# Tuning a minibinder against a nucleoside 2-deoxyribosyltransferase

The target, a nucleoside 2-deoxyribosyltransferase from Candidatus Paceibacterota: MKIFFSTSPRAKQDYSQEIERIYSYLDKNGLQLTDEIIRNVTEDEFYSWNDAQRKKYYVNTMHAIKKADICIFEATYPSLGVGHLINQALINGKPVITMYTNGKKPFMLDSADIDKITLVEYDKTNLETVLSSALEYAKEDSDVRFDFLISAAIGRYLNWISRVKKIPRSVFLRGMIEERMKADAEYGEV

The starting binder, 63 residues long: SEEFERIVEIIMEKLGKGDAGWAKLFLSNKEYEVLIELVEAFINNKGALSDEDIQYIKSVLRR

Predicted structure:
Amino acid sequence: MKIFFSTSPRAKQDYSQEIERIYSYLDKNGLQLTDEIIRNVTEDEFYSWNDAQRKKYYVNTMHAIKKADICIFEATYPSLGVGHLINQALINGKPVITMYTNGKKPFMLDSADIDKITLVEYDKTNLETVLSSALEYAKEDSDVRFDFLISAAIGRYLNWISRVKKIPRSVFLRGMIEERMKADAEYGEV
Amino acid sequence: SEEFERIVEIIMEKLGKGDAGWAKLFLSNKEYEVLIELVEAFINNKGALSDEDIQYIKSVLRR
Repeated sequence: MKIFFSTSPRAKQDYSQEIERIYSYLDKNGLQLTDEIIRNVTEDEFYSWNDAQRKKYYVNTMHAIKKADICIFEATYPSLGVGHLINQALINGKPVITMYTNGKKPFMLDSADIDKITLVEYDKTNLETVLSSALEYAKEDSDVRFDFLISAAIGRYLNWISRVKKIPRSVFLRGMIEERMKADAEYGEV
Repeated sequence: SEEFERIVEIIMEKLGKGDAGWAKLFLSNKEYEVLIELVEAFINNKGALSDEDIQYIKSVLRR
């Protein structure tokens, strides 16, 4: 499975640890990166590029997006570039995971395929868990819509746990069911 | 052009060096509507650009 990951090079000033944790998670889980330029370039090097170097970067980045099965963006630091790459991934029909931290939720551009964006907040304790859950969701074929009524008490709990874990209620609920599926030996046997 | 250089300067001053570099790329590739949409949607939500800045950029790029 091929992954495109990007973030603003300016994010490296304040979020270098988080960026490296994302790269390390992808490496450890055998996910092939389509591009590692952000990992290998310093902020100063990136912003010292001349026009030809920036154009080459753009062309290579578009190619890397097109080769990817899933596109991941760390979008805590506001950036025209990250916004453009998210839009290009959506135009190319790619599932998009957008991650942010510290309450710095990015403004998402309108798109014809907005249902392919998984927008998740993470913190220092749960980055890998949030990324793992988002990747599992993005790997699924078509989702099946399923609706049912819940009690007000269940609704309040889902709102609370969503705030505590900083993930959407649907992501939390799906994760609980997936854990139960793995624990149910009779379902997994044969 | 001198007008394109002014757009890059506005973006450098208000949004920083990184976004100025992206603006140069969009201008050199003639992706004017992409730049306008991103300026209006992604950055304007944070209040960094004034309405005057946005109208200037649009007036140059939508000729």

The site on the target is largely helical. It includes the aromatics F46, Y47, Y57 and Y58, the charged R10, E43, D44 and R54, and the stretch from L80 to L85. Loops add S8, Y77 to S79, and F107.

Every structure and change in binding here is a computed prediction, with nothing measured. Each trial modifies the baseline, meaning the best design so far. The starting binder has no reliably predicted position on the target.

## Trial 1: D19I, L25W, I43Y

These substitutions put isoleucine and tryptophan in the binder's second helix and tyrosine in its third. None of the old residues has contacts we can trust. When they enter the baseline, predicted binding declines. The variant finds no dependable position either, so contacts cannot explain the drop.

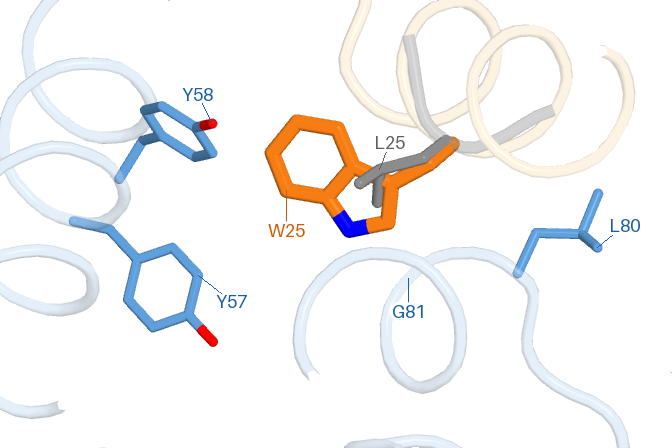
L25W near target Y57, Y58, L80 and G81, with the old binder overlaid on the new pose, the old side chain gray, the new one orange and target residues blue. Each close-up shows one of several predicted models, with close polar atoms joined by dashes; only those that persist from model to model count as bonds in the text.

## Trial 2: K17R, L38N, F42N

With the starting binder still unplaced, arginine replaces lysine in helix 2, and asparagines replace two hydrophobic residues in helix 3. The predicted verdict is an impaired binder. Its placement remains uncertain. Losing nonpolar surface may hurt, but no single substitution can be blamed.

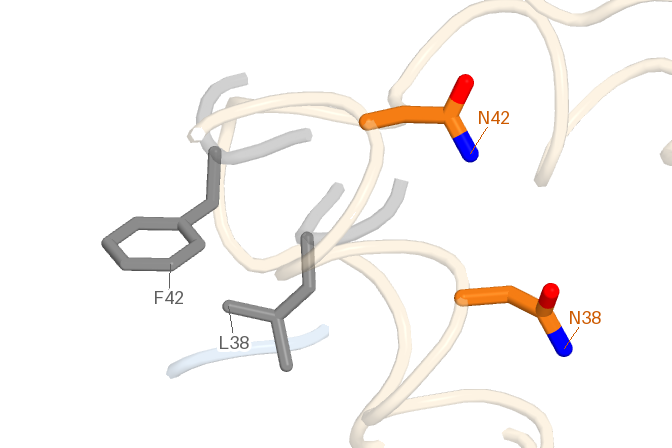
F42N and L38N, with the old binder overlaid on the new pose and no target residue close enough to draw.

## Trial 3: G18S

Binder G18, early in helix 2, has no side chain and no established contacts. Relative to the baseline, G18S is predicted to bind far better, and it becomes the new baseline.

The binder now settles into a credible position. Its S18 hydrogen-bonds to target S8, packs against P9 and E43, and uses its backbone for a hydrogen bond to E43. A side chain here probably gives the helix a foothold, and replacing flexible glycine may also steady it.

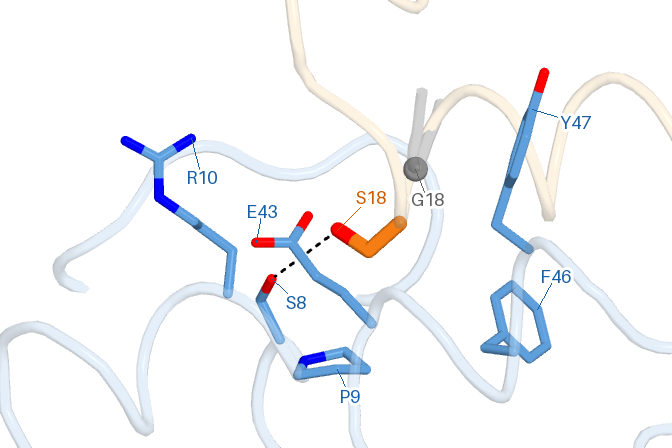
G18S among target S8, P9, R10, E43, F46 and Y47.

## Trial 4: K24A

Binder K24, in helix 2, lies against target Y47 and R54, despite sharing R54's positive charge. When alanine takes its place, predicted binding declines. A24 still touches R54 but loses Y47. Lysine's long carbon chain seems to be worth more than the charge repulsion costs, so K24 stays.

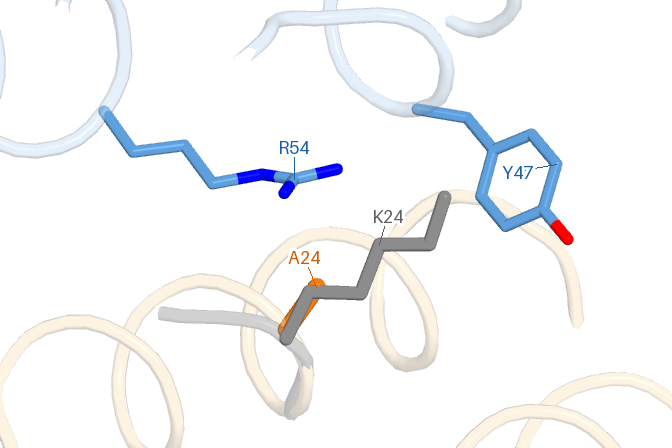
K24A beside target Y47 and R54.

## Trial 5: M12K

Binder M12, in helix 1, rests against target Y47. The lysine variant comes out as an improved binder in the prediction, and M12K is carried forward.

K12 also rests on Y47, so the local contact does not explain the gain. Small shifts elsewhere may contribute: binder S18 gains a hydrogen bond to the backbone of target R10, and binder L38 meets target L80, although binder S28 leaves target D51.

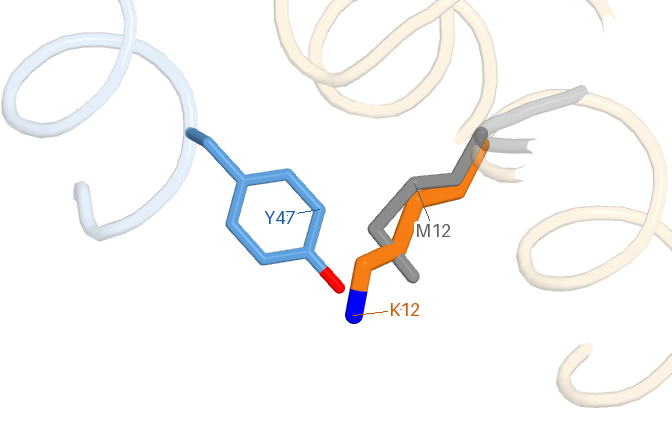
M12K beside target Y47.

## Trial 6: F4I

Binder F4, near the start of helix 1, makes no lasting contact with the target. F4I probably binds about as well as the baseline, by prediction, and is not kept. Isoleucine also stays out of the interface, which likely explains the tolerance. Elsewhere, binder F42 picks up target S79 without evident benefit.

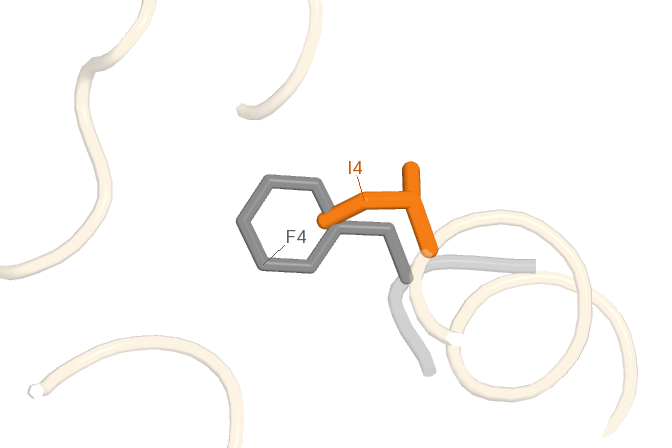
F4I, with no target residue close enough to draw.

## Trial 7: K30G, E31M, G47L

Binder K30 and E31 sit in the loop before helix 3, and G47 in the loop after it. None touches the target consistently. With all three substitutions, predicted binding improves, and this becomes the baseline.

Binder M31 now packs against target Y58 and binder L47 against target F107, while G30 stays clear. Binder F42 gains target S79, while binder K17 loses a backbone hydrogen bond to target E43 and binder V39 loses target L80. Covering aromatic rings with nonpolar side chains is a plausible source of the gain, but the credit belongs to the set.

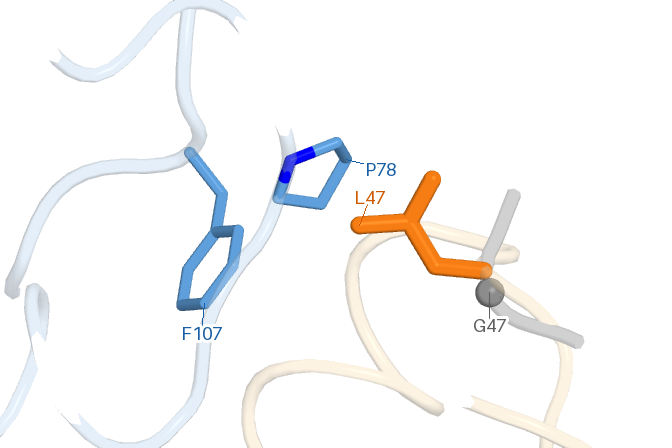
G47L near target P78 and F107.

## Trial 8: F42L

Binder F42, in helix 3, spans target P78, S79, L80 and F107. The predicted verdict on the leucine variant is weaker binding. L42 keeps L80 and F107 but loses P78 and S79, suggesting that the broad phenyl ring covers this patch better. F42 stays.

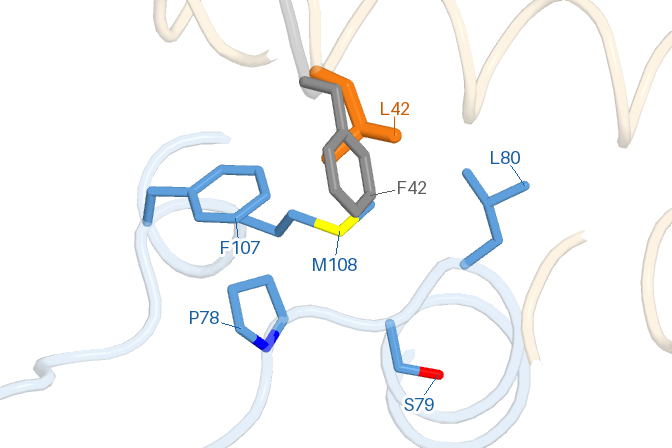
F42L with target P78, S79, L80, F107 and M108.

## Trial 9: I11Y

Binder I11, in helix 1, leans on target L80. Relative to the baseline, I11Y is expected to bind far worse.

Tyrosine still reaches L80, but binder W22 loses target Y58 and binder A41 loses target F107. New hydrogen bonds from binder S28 to target D51 and R54, and packing of binder N29 on target K55, do not compensate. The larger ring probably nudges the binder out of its fit.

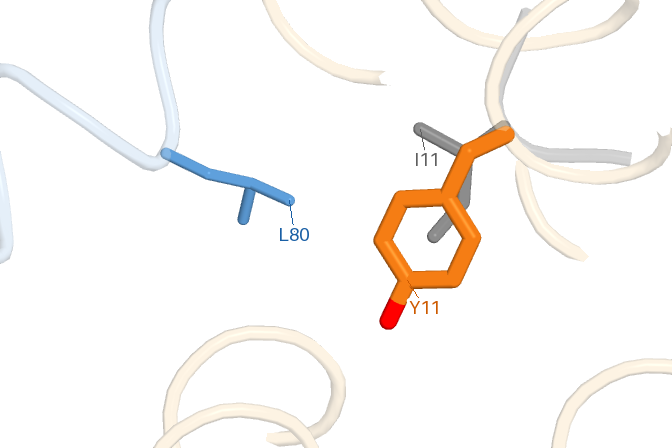
I11Y beside target L80.

## Trial 10: G16E, K24E, L38I

Binder G16, in the loop before helix 2, grazes target E43. Binder K24 packs against target Y47 and R54 and hydrogen-bonds to Y47's backbone, while binder L38 meets target L80, G83 and H84. When these substitutions go in together, predicted binding falls sharply.

The variant cannot be placed reliably. Glutamate near the acidic E43, the loss of lysine's contacts and a differently branched side chain at 38 are all suspects.

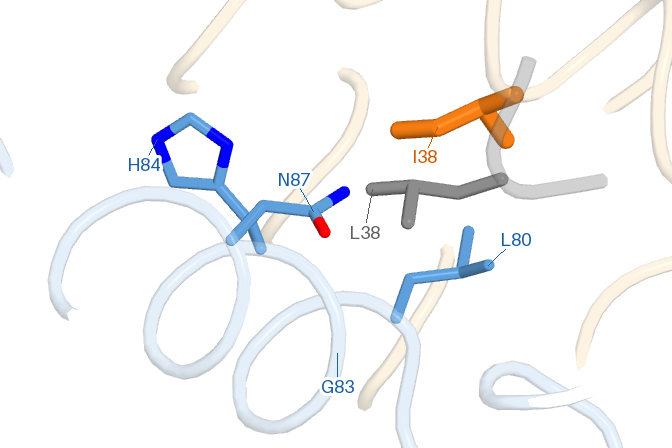
L38I with target L80, G83, H84 and N87.

## Trial 11: L15E, N29I, M31K

Binder L15, in helix 1, sits against target L80. Binder N29, in helix 2, brushes target K55, and binder M31 covers target Y58. The prediction for this variant is a severely impaired binder, with no dependable position. Putting charges at two nonpolar contacts is a likely cause, though their effects cannot be separated from N29I.

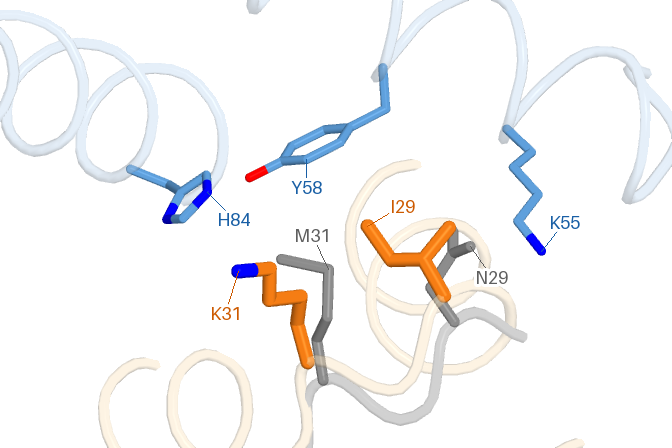
N29I and M31K near target K55, Y58 and H84.

## Trial 12: S18Y

Binder S18 packs against target P9 and E43, hydrogen-bonding to E43 and the R10 backbone. S18Y is predicted to bind much like the baseline, so serine stays.

Y18 keeps the packing and the backbone hydrogen bond to E43, loses serine's other hydrogen bonds, and adds target S8 and F46. Binder D19 also gains a hydrogen bond to the backbone of target G81, and binder S28 touches target D51. Extra packing seems to offset the lost bonds, so this position need not be small.

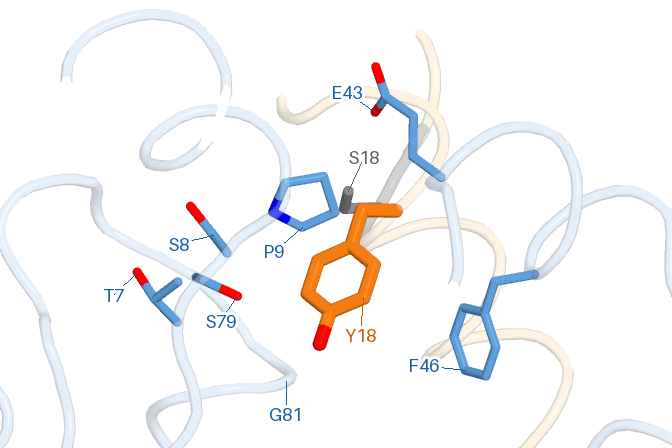
S18Y among target T7, S8, P9, E43, F46, S79 and G81.

## Trial 13: L35P, L38Y, F42Y

All three positions lie in binder helix 3. L35 just reaches target L80, L38 meets target L80, G83 and H84, and F42 spans target P78 to L80 and F107. With these substitutions, predicted binding drops steeply.

Both tyrosines reach target M108, and they hydrogen-bond to the backbones of target G83 and S79. However, binder P35 loses contact and binder Y42 leaves target L80 and F107. Binder L15, D19 and L47 lose contacts too. Proline may distort the helix, or the tyrosines may crowd the interface.

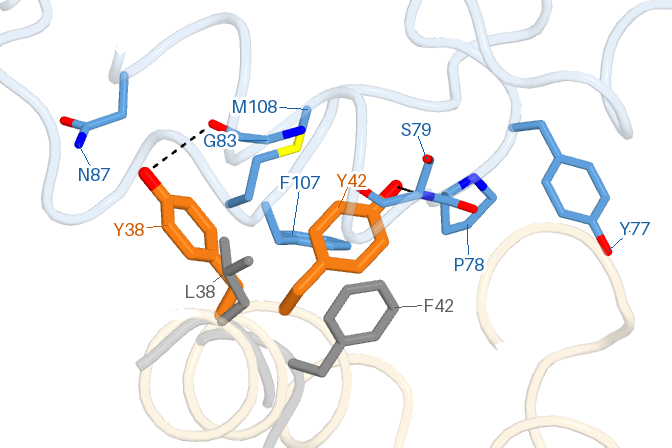
F42Y and L38Y with target Y77, P78, S79, G83, N87, F107 and M108.

## Trial 14: I11D, A20V, G21S

Binder I11 touches target L80. In helix 2, binder A20 rests on target Y47, and binder G21 skims target F46, Y47 and R54. The computed verdict is a much poorer binder, with no trustworthy placement. Aspartate is a poor partner for leucine, and the larger residues at 20 and 21 may not fit, but neither explanation is tested alone.

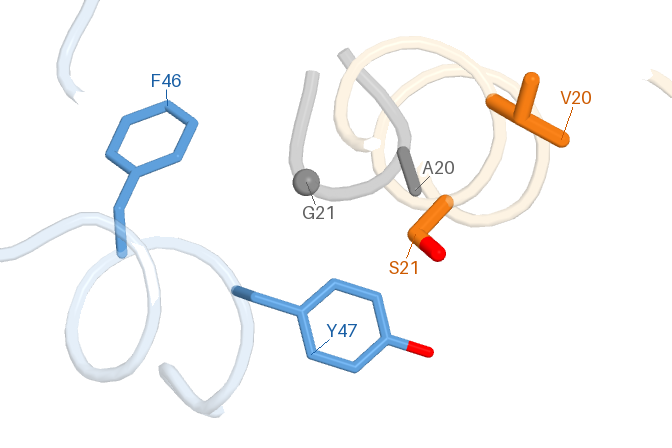
G21S and A20V near target F46 and Y47, with the variant overlaid on the earlier design's pose.

## Trial 15: D19Y

Binder D19, in helix 2, packs against target S79 and L80, hydrogen-bonding to S79 and the L80 backbone. Relative to the baseline, D19Y is predicted to bind far worse, and its position becomes uncertain.

Aspartate's short carboxylate is well suited to accepting hydrogen bonds at close range. Tyrosine probably cannot reproduce that geometry and may be too large. This fits the decline in trial 1, although D19I had company there.

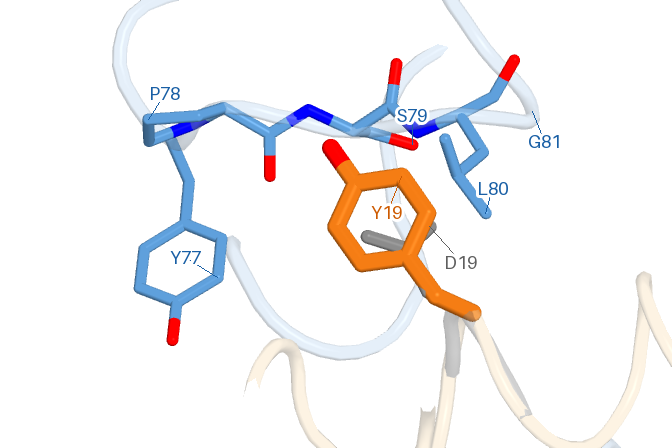
D19Y near target Y77, P78, S79, L80 and G81, with the variant overlaid on the earlier design's pose.

## Trial 16: G21R, K24E, V34R

Binder G21 lightly touches target F46, Y47 and R54, and binder K24 engages target Y47 and R54. Binder V34, in helix 3, packs against target H84. When these substitutions enter the baseline, predicted binding declines sharply.

The new contacts look attractive: binder E24 forms a salt bridge with target R54, binder R34 hydrogen-bonds to target H84, and binder R21 to the backbone of target Y47. But R21 also brings positive charge near R54, binder A20 and E24 lack the baseline's packing on Y47, and binder S18's contacts rearrange. Arginine may be prying open a close fit, though the substitutions are not separated.

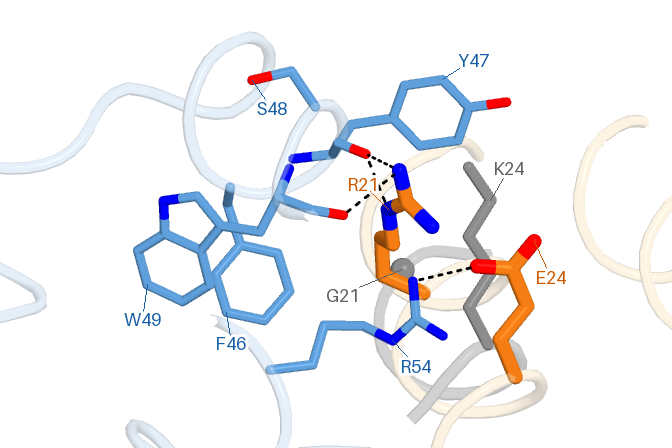
G21R and K24E with target F46, Y47, S48, W49 and R54.

## Trial 17: F26M

Binder F26, in helix 2, lies against target H84. The methionine variant is an equivalent binder by prediction and is not kept. M26 retains H84, and binder M31 now touches it too. Nonpolar cover seems sufficient here, with or without a ring.

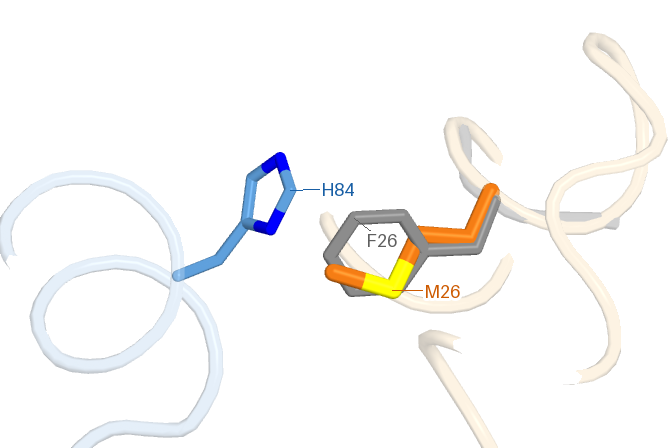
F26M beside target H84.

## What this target wants

The best design comes from trial 7 and carries M12K, G18S, K30G, E31M and G47L. It has a confidently modelled interface and is predicted to bind far better than the start.

Its sequence: SEEFERIVEIIKEKLGKSDAGWAKLFLSNGMYEVLIELVEAFINNKLALSDEDIQYIKSVLRR

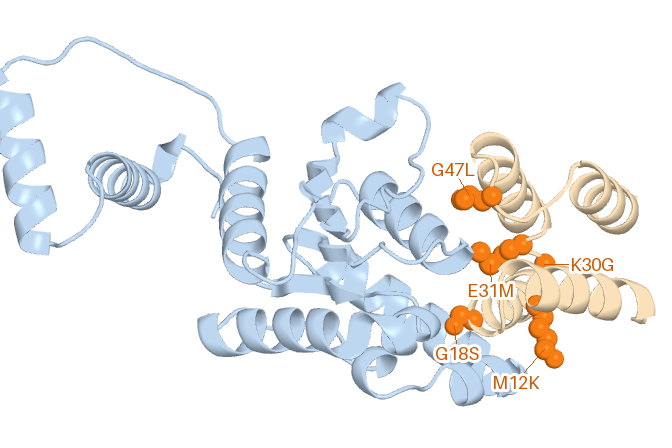
The final complex, with the target pale blue, the binder pale orange and side chains that differ from the start as orange spheres.

The predictions favor an interface centered on binder helix 2. Position 18 wants a side chain against target P9 and E43, with serine and tyrosine both serving. Position 19 favors aspartate for hydrogen bonds to target S79 and L80, and position 24 favors lysine's reach to target Y47. Binder K12, K17 and A20 also meet Y47, and K17 forms a salt bridge with target D44. Binder W22, never varied, packs among target F46, Y57, Y58, G81 and L85.

Around this, the predictions favor well-fitted nonpolar residues. Binder I11, L15, L38 and F42 surround target L80, with phenylalanine preferred to leucine at 42. Binder L25 and M31 cover target Y58, binder L47 covers target F107, and either phenylalanine or methionine at 26 suits target H84.

Avoid tyrosine at binder positions 11 and 19. With less certainty, since these changes came in groups, avoid charges facing target L80, larger residues at binder positions 20 and 21, and proline in helix 3. New hydrogen bonds and salt bridges do not rescue predicted binding in the variants that give up existing packing to this target and rank far below the baseline.